The binder covered one flank of a heavy metal-binding protein from Actinomycetes, where a helix lies beside several strands and their connecting loops. The target sequence may represent just one domain of that protein.

Target sequence: MTHVTFSTTGFTCPSCVKKIEKTVGRLAGVDDVAVMFNANKVRVTFDETAQQADTIARTIADLGYPVTATSRPVAV

Starting binder, a nanobody: QVQLVESGGGLVRTGGSLRLSCAASGSYIYIRSVKWYRQAPGLQREWIATIRRYGPDEYASSVEGRFTGSRENEETVYLYLNNLEPEDTAVYYCEVFDIELVRSYWGQGTQVTVSS

A model of the two together, with the target as the first chain:
């Protein structure tokens, strides 16, 4: 499993938390997702054989929340 | 600090059922996804299930169709063990990965013993 943190923008109300967590959490290979609303970050744990960080970042951006940085992957 | 407690183990006959629980203790703790493992005597610890907050639950082939996870609430997850066989005898553990702290927590384990 791989853990990645995405830095984001556009968090203007709490409804983005539910939208991001449900959409990202249902992607293939994703074990868990947490939106850190006040920190402007999204943390994701996923299986690198079934999912890629770039795809997750694109998914977040497509919801209206541009990804400004992606952390180095950490094996967990 | 999160502390996990597994419970619900015991002695049952072949074909019996048990409900294991994985519960966070100490404060209002937010459990997202849980992994279940077991370790039989003389064997390595084996992954058996992942119970996700979002997306589908996942099971090892050795238990698929017999074991089912469910979420009770934000602090407790269950694993239902049905149609138990002697080969299911093991200590059962839950692991919670705290995605916000990037850190794993384990319980102490609960013993399951299946007699013929």
């Amino acid at each position: 499993m791989t853990h990645v943190t995405f830095s984001t923008t556009g968090f203007t109300c709490p409804s983005c938390v539910k939208k991001i967590e449900k959409t990202v959490g249902r992607l293939a290979g994703v074990d868990d997702v947490a939106v850190m609303f006040n920190a402007n970050k999204v943390r994701v744990t996923f299986d690198e054989t079934a999912q890629q960080a770039d795809t997750i970042a694109r998914t977040i951006a497509d919801l209206g929340y541009p990804v400004t940085a992606t952390s180095r992957p950490v094996a967990v | 600090q999160v502390q996990l407690v597994e419970s619900g183990g015991g002695l049952v006959r072949t074909g019996g059922s048990l409900r294991l629980s994985c519960a966070a203790s100490g404060s209002y703790i937010y459990i997202r996804s849980v992994k279940w493992y077991r370790q039989a005597p003389g064997l390595q610890r084996e992954w058996i299930a992942t119970i996700r907050r979002y997306g589908p639950d996942e099971y090892a082939s050795s238990v698929e169709g017999r074991f089912t996870g469910s979420r009770e609430n934000e602090e407790t997850v269950y694993l239902y063990l049905n149609n138990l066989e002697p080969e299911d005898t093991a200590v059962y553990y839950c692991e919670v990965f705290d995605i916000e702290l990037v850190r794993s927590y384990w319980g102490q384990g609960t013993q399951v013993t299946v007699s013929s």

All structures and outcomes here were model predictions, with no experiment behind them. Residues are numbered sequentially along each chain, without an antibody numbering scheme.

The target's helix presented Glu21, Lys22 and Gly25, while its strands supplied His3, Asp31 to Ala34, and Arg43 to Thr45. Each round mutated the best binder so far, called the parent. Throughout, mutated residues belong to the binder, and the residues they contact belong to the target.

## Round 1: Ile99Val

Ile99, in the binder's CDR3 loop, rested against target Asp32, Val33, Arg43 and Val44. Shortening it to valine was predicted to be neutral, and the parent stayed. Valine lost Val33 but reached Ala34 and made a backbone hydrogen bond to His3, while binder Glu100 also gained Ala34. These changes may have balanced out.

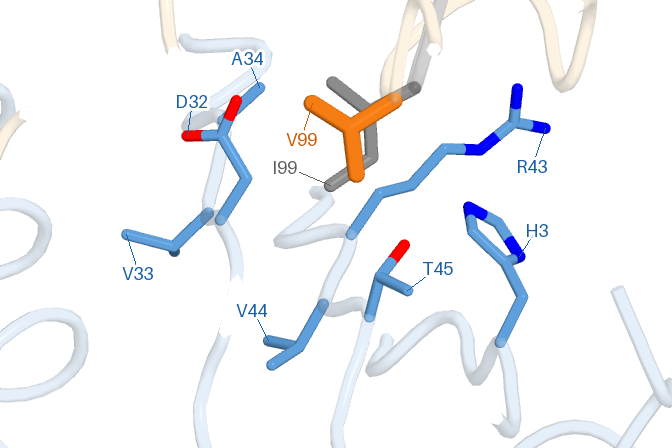
Ile99Val near His3, Asp32, Val33 and Arg43, with the old side chain gray, the new one orange and target residues blue. Only one of the repeated predictions is pictured each time, with dashes for its possible hydrogen bonds; the discussion ignores those that don't recur across predictions.

## Round 2: Arg32Tyr

In CDR1, Arg32 formed a salt bridge with target Glu21, hydrogen-bonded to the Val33 backbone and lay against Asp32 and Ala34. Tyrosine was predicted to be deleterious. It kept only the Asp32 contact, and new hydrogen bonds from binder Ser33 to Asp32 apparently did not compensate for the lost interactions.

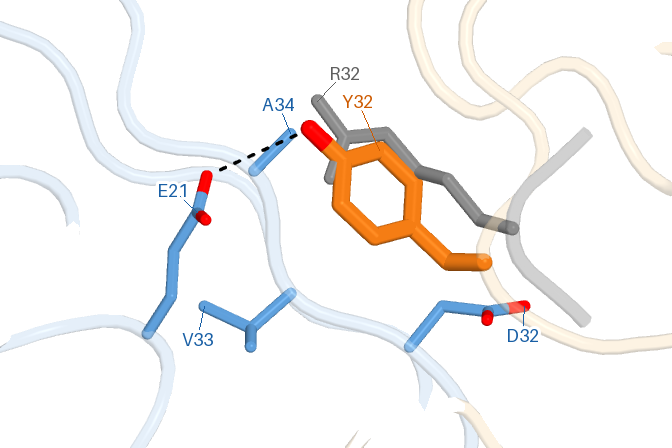
Arg32Tyr beside target Glu21, Asp32, Val33 and Ala34.

## Round 3: Tyr54Asp

Tyr54, in CDR2, lay along the target helix at Glu21, Lys22 and Gly25 and hydrogen-bonded to Glu21. The prediction for aspartate was strongly deleterious, and the binder could not be placed reliably. Removing the ring and bringing a negative charge near Glu21 could both have contributed.

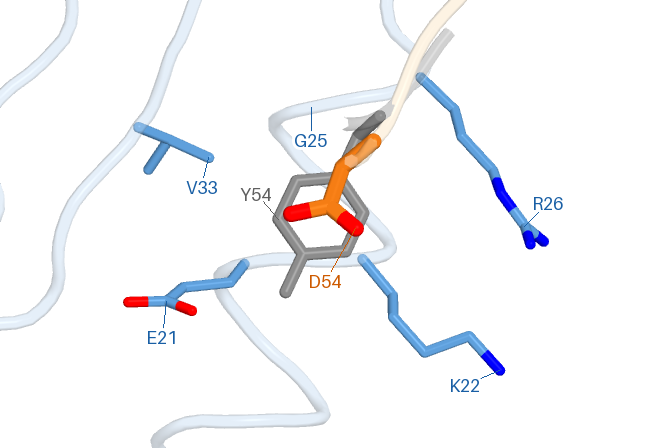
Tyr54Asp overlaid on the parent's pose, near target Glu21, Lys22 and Gly25.

## Round 4: Tyr54Ser

The same helix-covering tyrosine became serine. This too was predicted to be strongly deleterious, with no dependable pose. Serine is uncharged, so repulsion could not explain both results. More likely, neither small residue could cover the helix, where Gly25 leaves room for a flat ring.

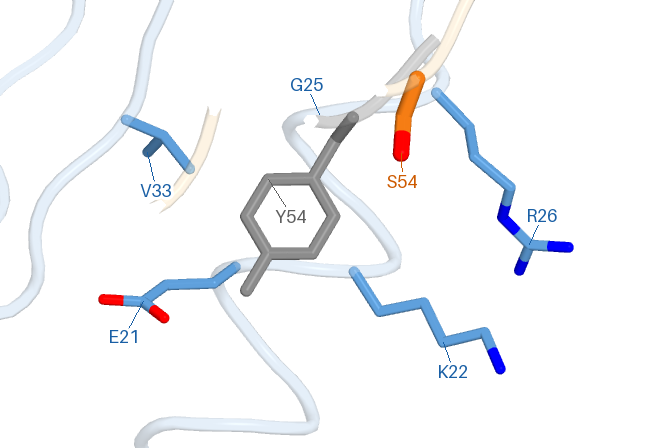
Tyr54Ser beside target Glu21, Lys22 and Gly25.

## Round 5: Arg52Leu, Tyr54His and Ile99Glu

These mutations replaced CDR2's Arg52, salt-bridged to target Asp31, along with Tyr54 on the helix and Ile99 on the strands. Together they were predicted to be severely deleterious. The binding geometry became uncertain, and with separate parts of the interface altered at once, no single mutation could be blamed.

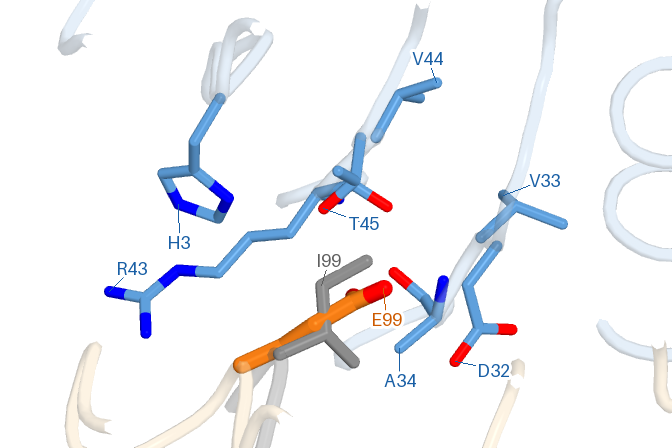
Ile99Glu overlaid on the parent's pose, near target Asp32, Val33, Arg43 and Val44.

## Round 6: Arg32Trp, Leu101Arg and Val102Leu

Arg32 had paired with target Glu21, while in CDR3 Leu101 grazed Arg43 and Val102 rested on His3. The combination was predicted to be deleterious and gave no trustworthy pose. Losing the salt bridge or placing a positive charge near Arg43 might have mattered, but the effects were not separated.

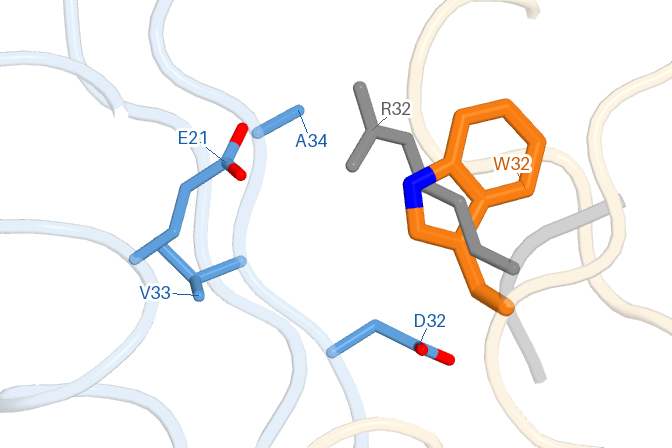
Arg32Trp beside target Glu21, Asp32, Val33 and Ala34.

## Round 7: Thr50Lys

Thr50, in CDR2, only brushed target Asp31. Lysine was predicted to be neutral and was not carried forward, although it formed a salt bridge with Asp31. Binder Lys35 and Arg52 already paired with that carboxylate, so another positive charge probably had little to add.

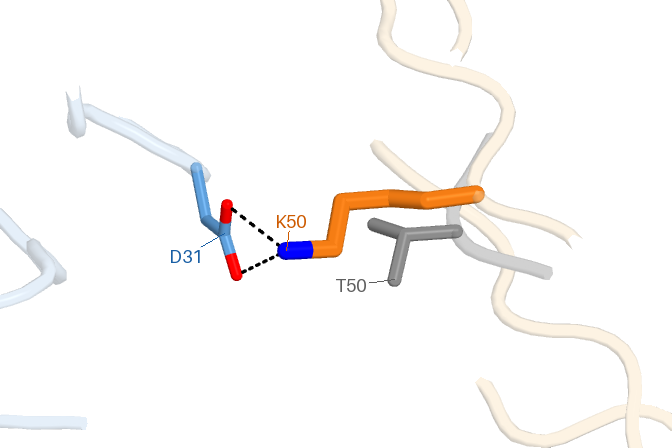
Thr50Lys beside target Asp31.

## Round 8: Ser33Lys, Lys35His and Arg52Asn

In CDR1, Ser33 hydrogen-bonded to the backbone of target Asp31 and touched Asp32, while Lys35 joined Arg52 in salt bridges to Asp31. Replacing them together was predicted to be strongly deleterious. No reliable pose emerged, plausibly because the network around Asp31 was dismantled and the new lysine could not substitute for it.

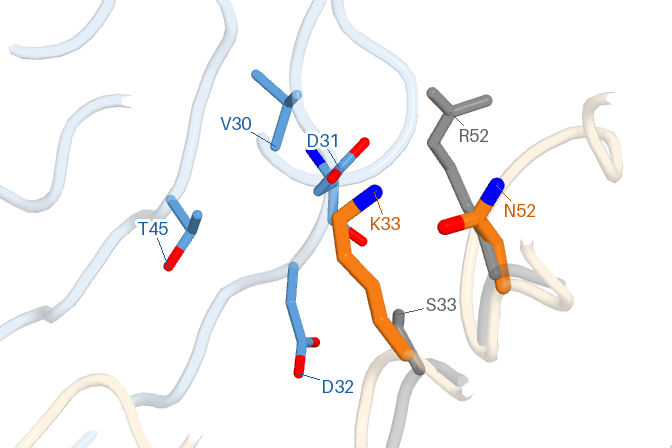
Ser33Lys and Arg52Asn overlaid on the parent's pose, near target Val30, Asp31 and Asp32.

## Round 9: Arg52Leu

Here Arg52, which lay against target Asp31 and paired with its charge, was changed alone. Leucine was predicted to be deleterious. It still touched Asp31, and binder Ser33 gained hydrogen bonds to Asp32, but the salt bridge was gone. A hydrocarbon side chain was presumably a poor partner for a carboxylate.

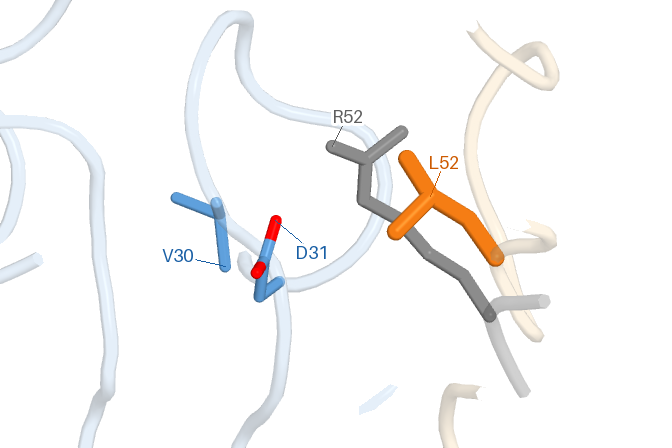
Arg52Leu beside target Val30 and Asp31.

## Round 10: Arg52Phe, Tyr54Arg and Ile99Leu

Again the mutations struck the partner of target Asp31, the ring on the helix and the isoleucine on the strands. A strongly deleterious effect was predicted, and the binder's position was unresolved. Loss of Arg52 or Tyr54 fitted earlier results, leaving the effect of leucine at 99 unknown.

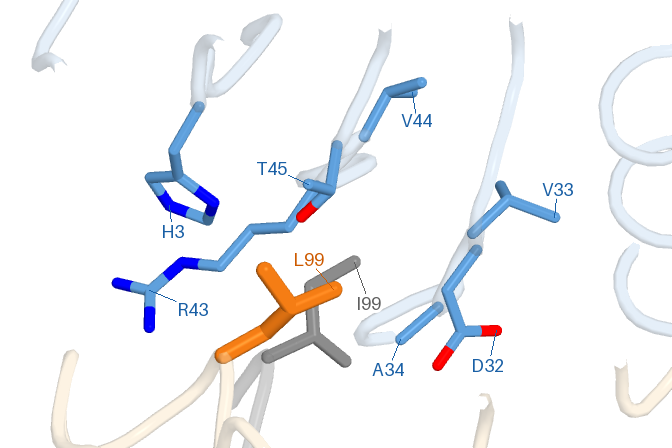
Ile99Leu overlaid on the parent's pose, near target Asp32, Val33, Arg43 and Val44.

## Round 11: Arg32Tyr, Val102Leu and Ser104His

Arg32 bridged to target Glu21, Val102 touched His3, and Ser104, in CDR3, had no persistent contact. This set was predicted to be beneficial and became the new parent, with all its mutations carried forward.

Tyr32 made no lasting contact, Leu102 stayed on His3, His104 grazed Val76, and binder Ile99 gained His3. Since Arg32Tyr alone had been deleterious, the CDR3 mutations probably helped, separately or in combination with it. The modest contact gains did not fully explain the result.

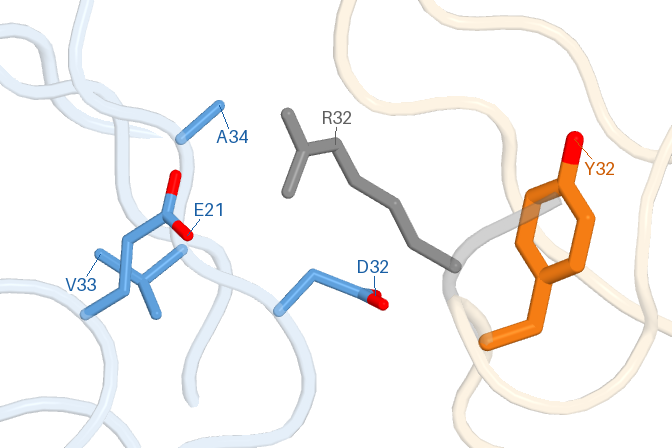
Arg32Tyr with target Glu21, Asp32, Val33 and Ala34.

## Round 12: Ser33Arg, Arg52Tyr and Gly55Trp

In this parent, Ser33 bonded to the backbone of target Asp31, Arg52 engaged Asp31 and the Val30 backbone, and CDR2's Gly55 skimmed Gly25 and Arg26. The mutations were jointly predicted to be severely deleterious, leaving no credible pose. Crowding by larger side chains and loss of the arginine at 52 were both possible causes.

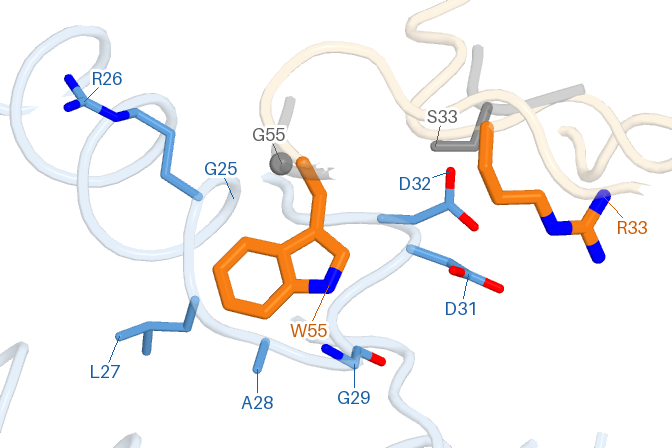
Gly55Trp and Ser33Arg overlaid on the parent's pose, near target Gly25, Arg26, Asp31 and Asp32.

## Round 13: Ile99Val

Ile99 now spanned target His3, Asp32, Val33, Ala34, Arg43 and Val44. In this setting, valine was predicted to be strongly deleterious. It retained Asp32, Ala34 and a backbone hydrogen bond to Arg43, while binder Ser33 gained one to Asp32. Unlike in round 1, it lacked His3 and Val44, suggesting that this parent depended more on isoleucine's reach.

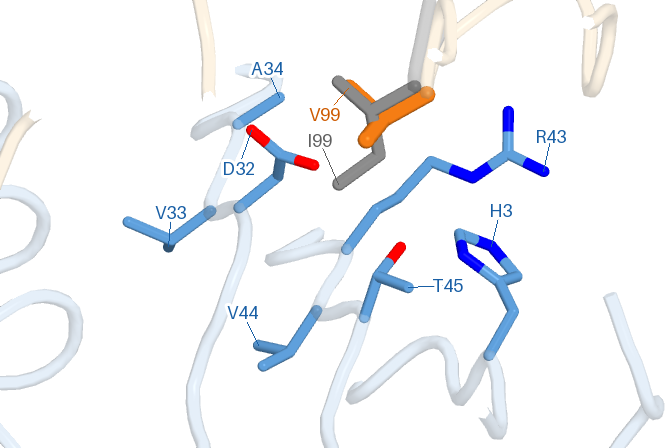
Ile99Val among target His3, Asp32, Val33, Ala34, Arg43 and Val44.

## Round 14: Arg52Thr

Arg52 held target Asp31 by a salt bridge and the Val30 backbone by a hydrogen bond. Threonine, introduced alone, was predicted to be strongly deleterious, and no pose could be trusted. Together with the leucine result, this suggested a need for arginine's length and positive charge.

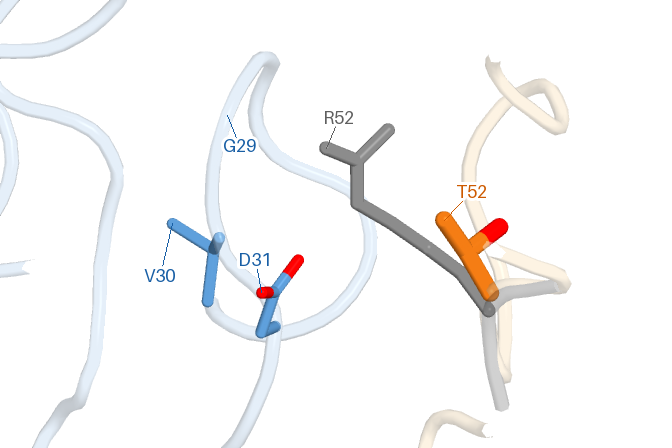
Arg52Thr overlaid on the parent's pose, near target Gly29, Val30 and Asp31.

## Round 15: Phe97Tyr

Phe97, in CDR3, sat against target Thr45 and Val76. Adding a hydroxyl to its ring was predicted to be deleterious. Tyrosine kept both contacts, while binder Ile99 exchanged His3 for Thr45. The contacts offered no clear explanation, though a polar group may have suited this spot poorly.

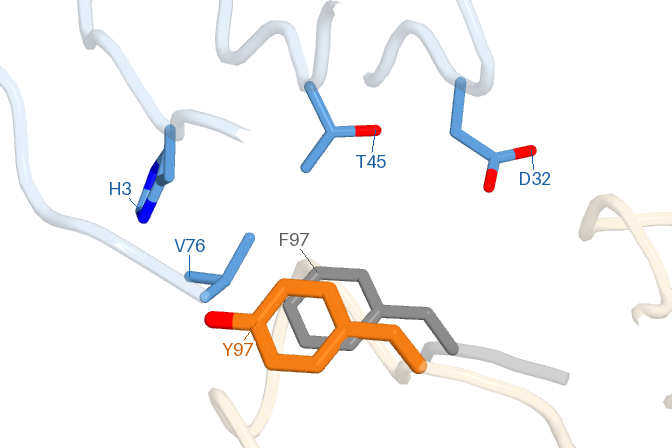
Phe97Tyr beside target His3, Asp32, Thr45 and Val76.

## Round 16: Phe97His

The same phenylalanine on target Thr45 and Val76 became histidine. The predicted effect was strongly deleterious. The smaller, more polar ring kept Val76 but lost Thr45, so both substitutions pointed to a preference for a full-sized nonpolar ring.

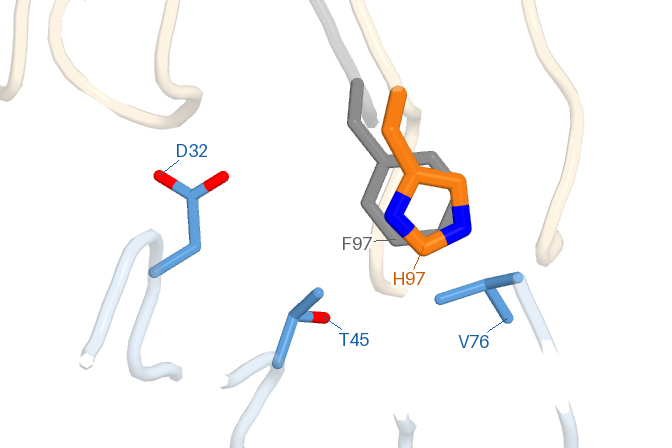
Phe97His beside target Asp32, Thr45 and Val76.

## Round 17: Glu100Arg

Glu100, in CDR3, made a backbone hydrogen bond to target Arg43. Reversing its charge was predicted to be beneficial, and this variant became the parent.

Arg100 preserved that bond, lay against Ala34 and formed a salt bridge with Glu21, although binder Ile99 lost His3 and Ala34. The likely gain came from giving Glu21 a positive partner, a role that position 32 had given up in round 11.

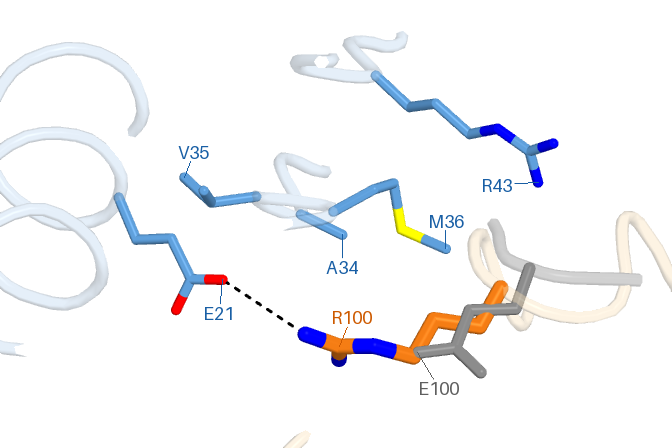
Glu100Arg near target Glu21, Ala34 and Arg43.

## Round 18: Phe97Tyr, Ile99Val and Arg100Glu

Phe97 touched target Thr45 and Val76, Ile99 covered the strands, and Arg100 paired with Glu21. Changing them together was predicted to be severely deleterious, and the binder had no well-defined placement. The variant undid round 17 and added mutations that had each been unfavorable in the previous parent, so several losses probably accumulated.

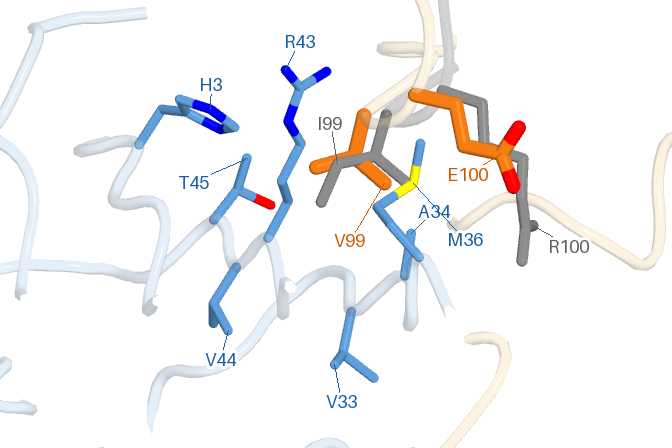
Ile99Val and Arg100Glu near target Val33, Ala34, Arg43 and Val44.

## Round 19: Ile99Val

With Arg100 in place, Ile99 contacted target Asp32, Val33, Arg43, Val44 and Thr45 and made a backbone hydrogen bond to Arg43. Valine was predicted to be deleterious, so the parent stayed. It touched only Asp32, Ala34 and Arg43 and lost the hydrogen bond, again suggesting that it was too short to fill the site.

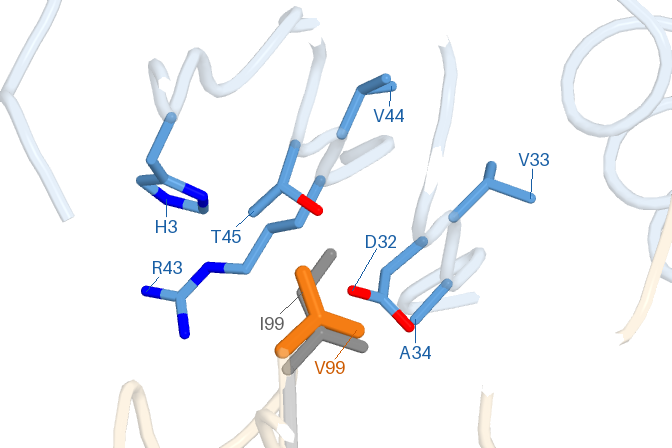
Ile99Val among target Asp32, Val33, Ala34, Arg43, Val44 and Thr45.

## The resulting design and the target's preferences

The best design was the parent from round 17, carrying Arg32Tyr, Glu100Arg, Val102Leu and Ser104His. It was predicted to be a large improvement on the start, with a confidently modelled interface.

Final binder: QVQLVESGGGLVRTGGSLRLSCAASGSYIYIYSVKWYRQAPGLQREWIATIRRYGPDEYASSVEGRFTGSRENEETVYLYLNNLEPEDTAVYYCEVFDIRLLRHYWGQGTQVTVSS

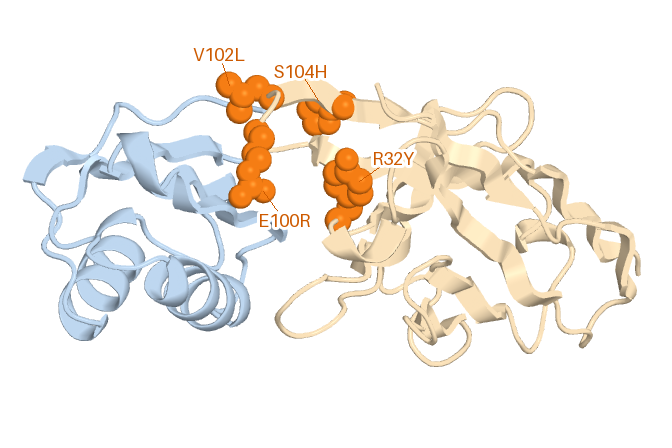
The final complex, with the target pale blue, the binder pale orange and side chains that differ from the start as orange spheres.

The predictions favored positive partners for the target's acidic residues. Asp31 was held by binder Lys35 and Arg52, with Ser33 bonding to its backbone, and an extra lysine at 50 added nothing evident. Glu21 was reached by Arg100.

Elsewhere, the predictions favored side chains large enough to cover the surface: tyrosine at binder position 54 on the helix, isoleucine at 99 across the strands, and phenylalanine at 97 against Thr45 and Val76. Leu102 rested on target His3, but its benefit was never separated from those of Tyr32 and His104.

The changes to avoid, by these predictions, were uncharged residues at 52, small residues at 54, more polar rings at 97 and a return to glutamate at 100. Valine at 99 was tolerated only in the starting design, a reminder that a mutation's predicted effect depended on the parent that received it.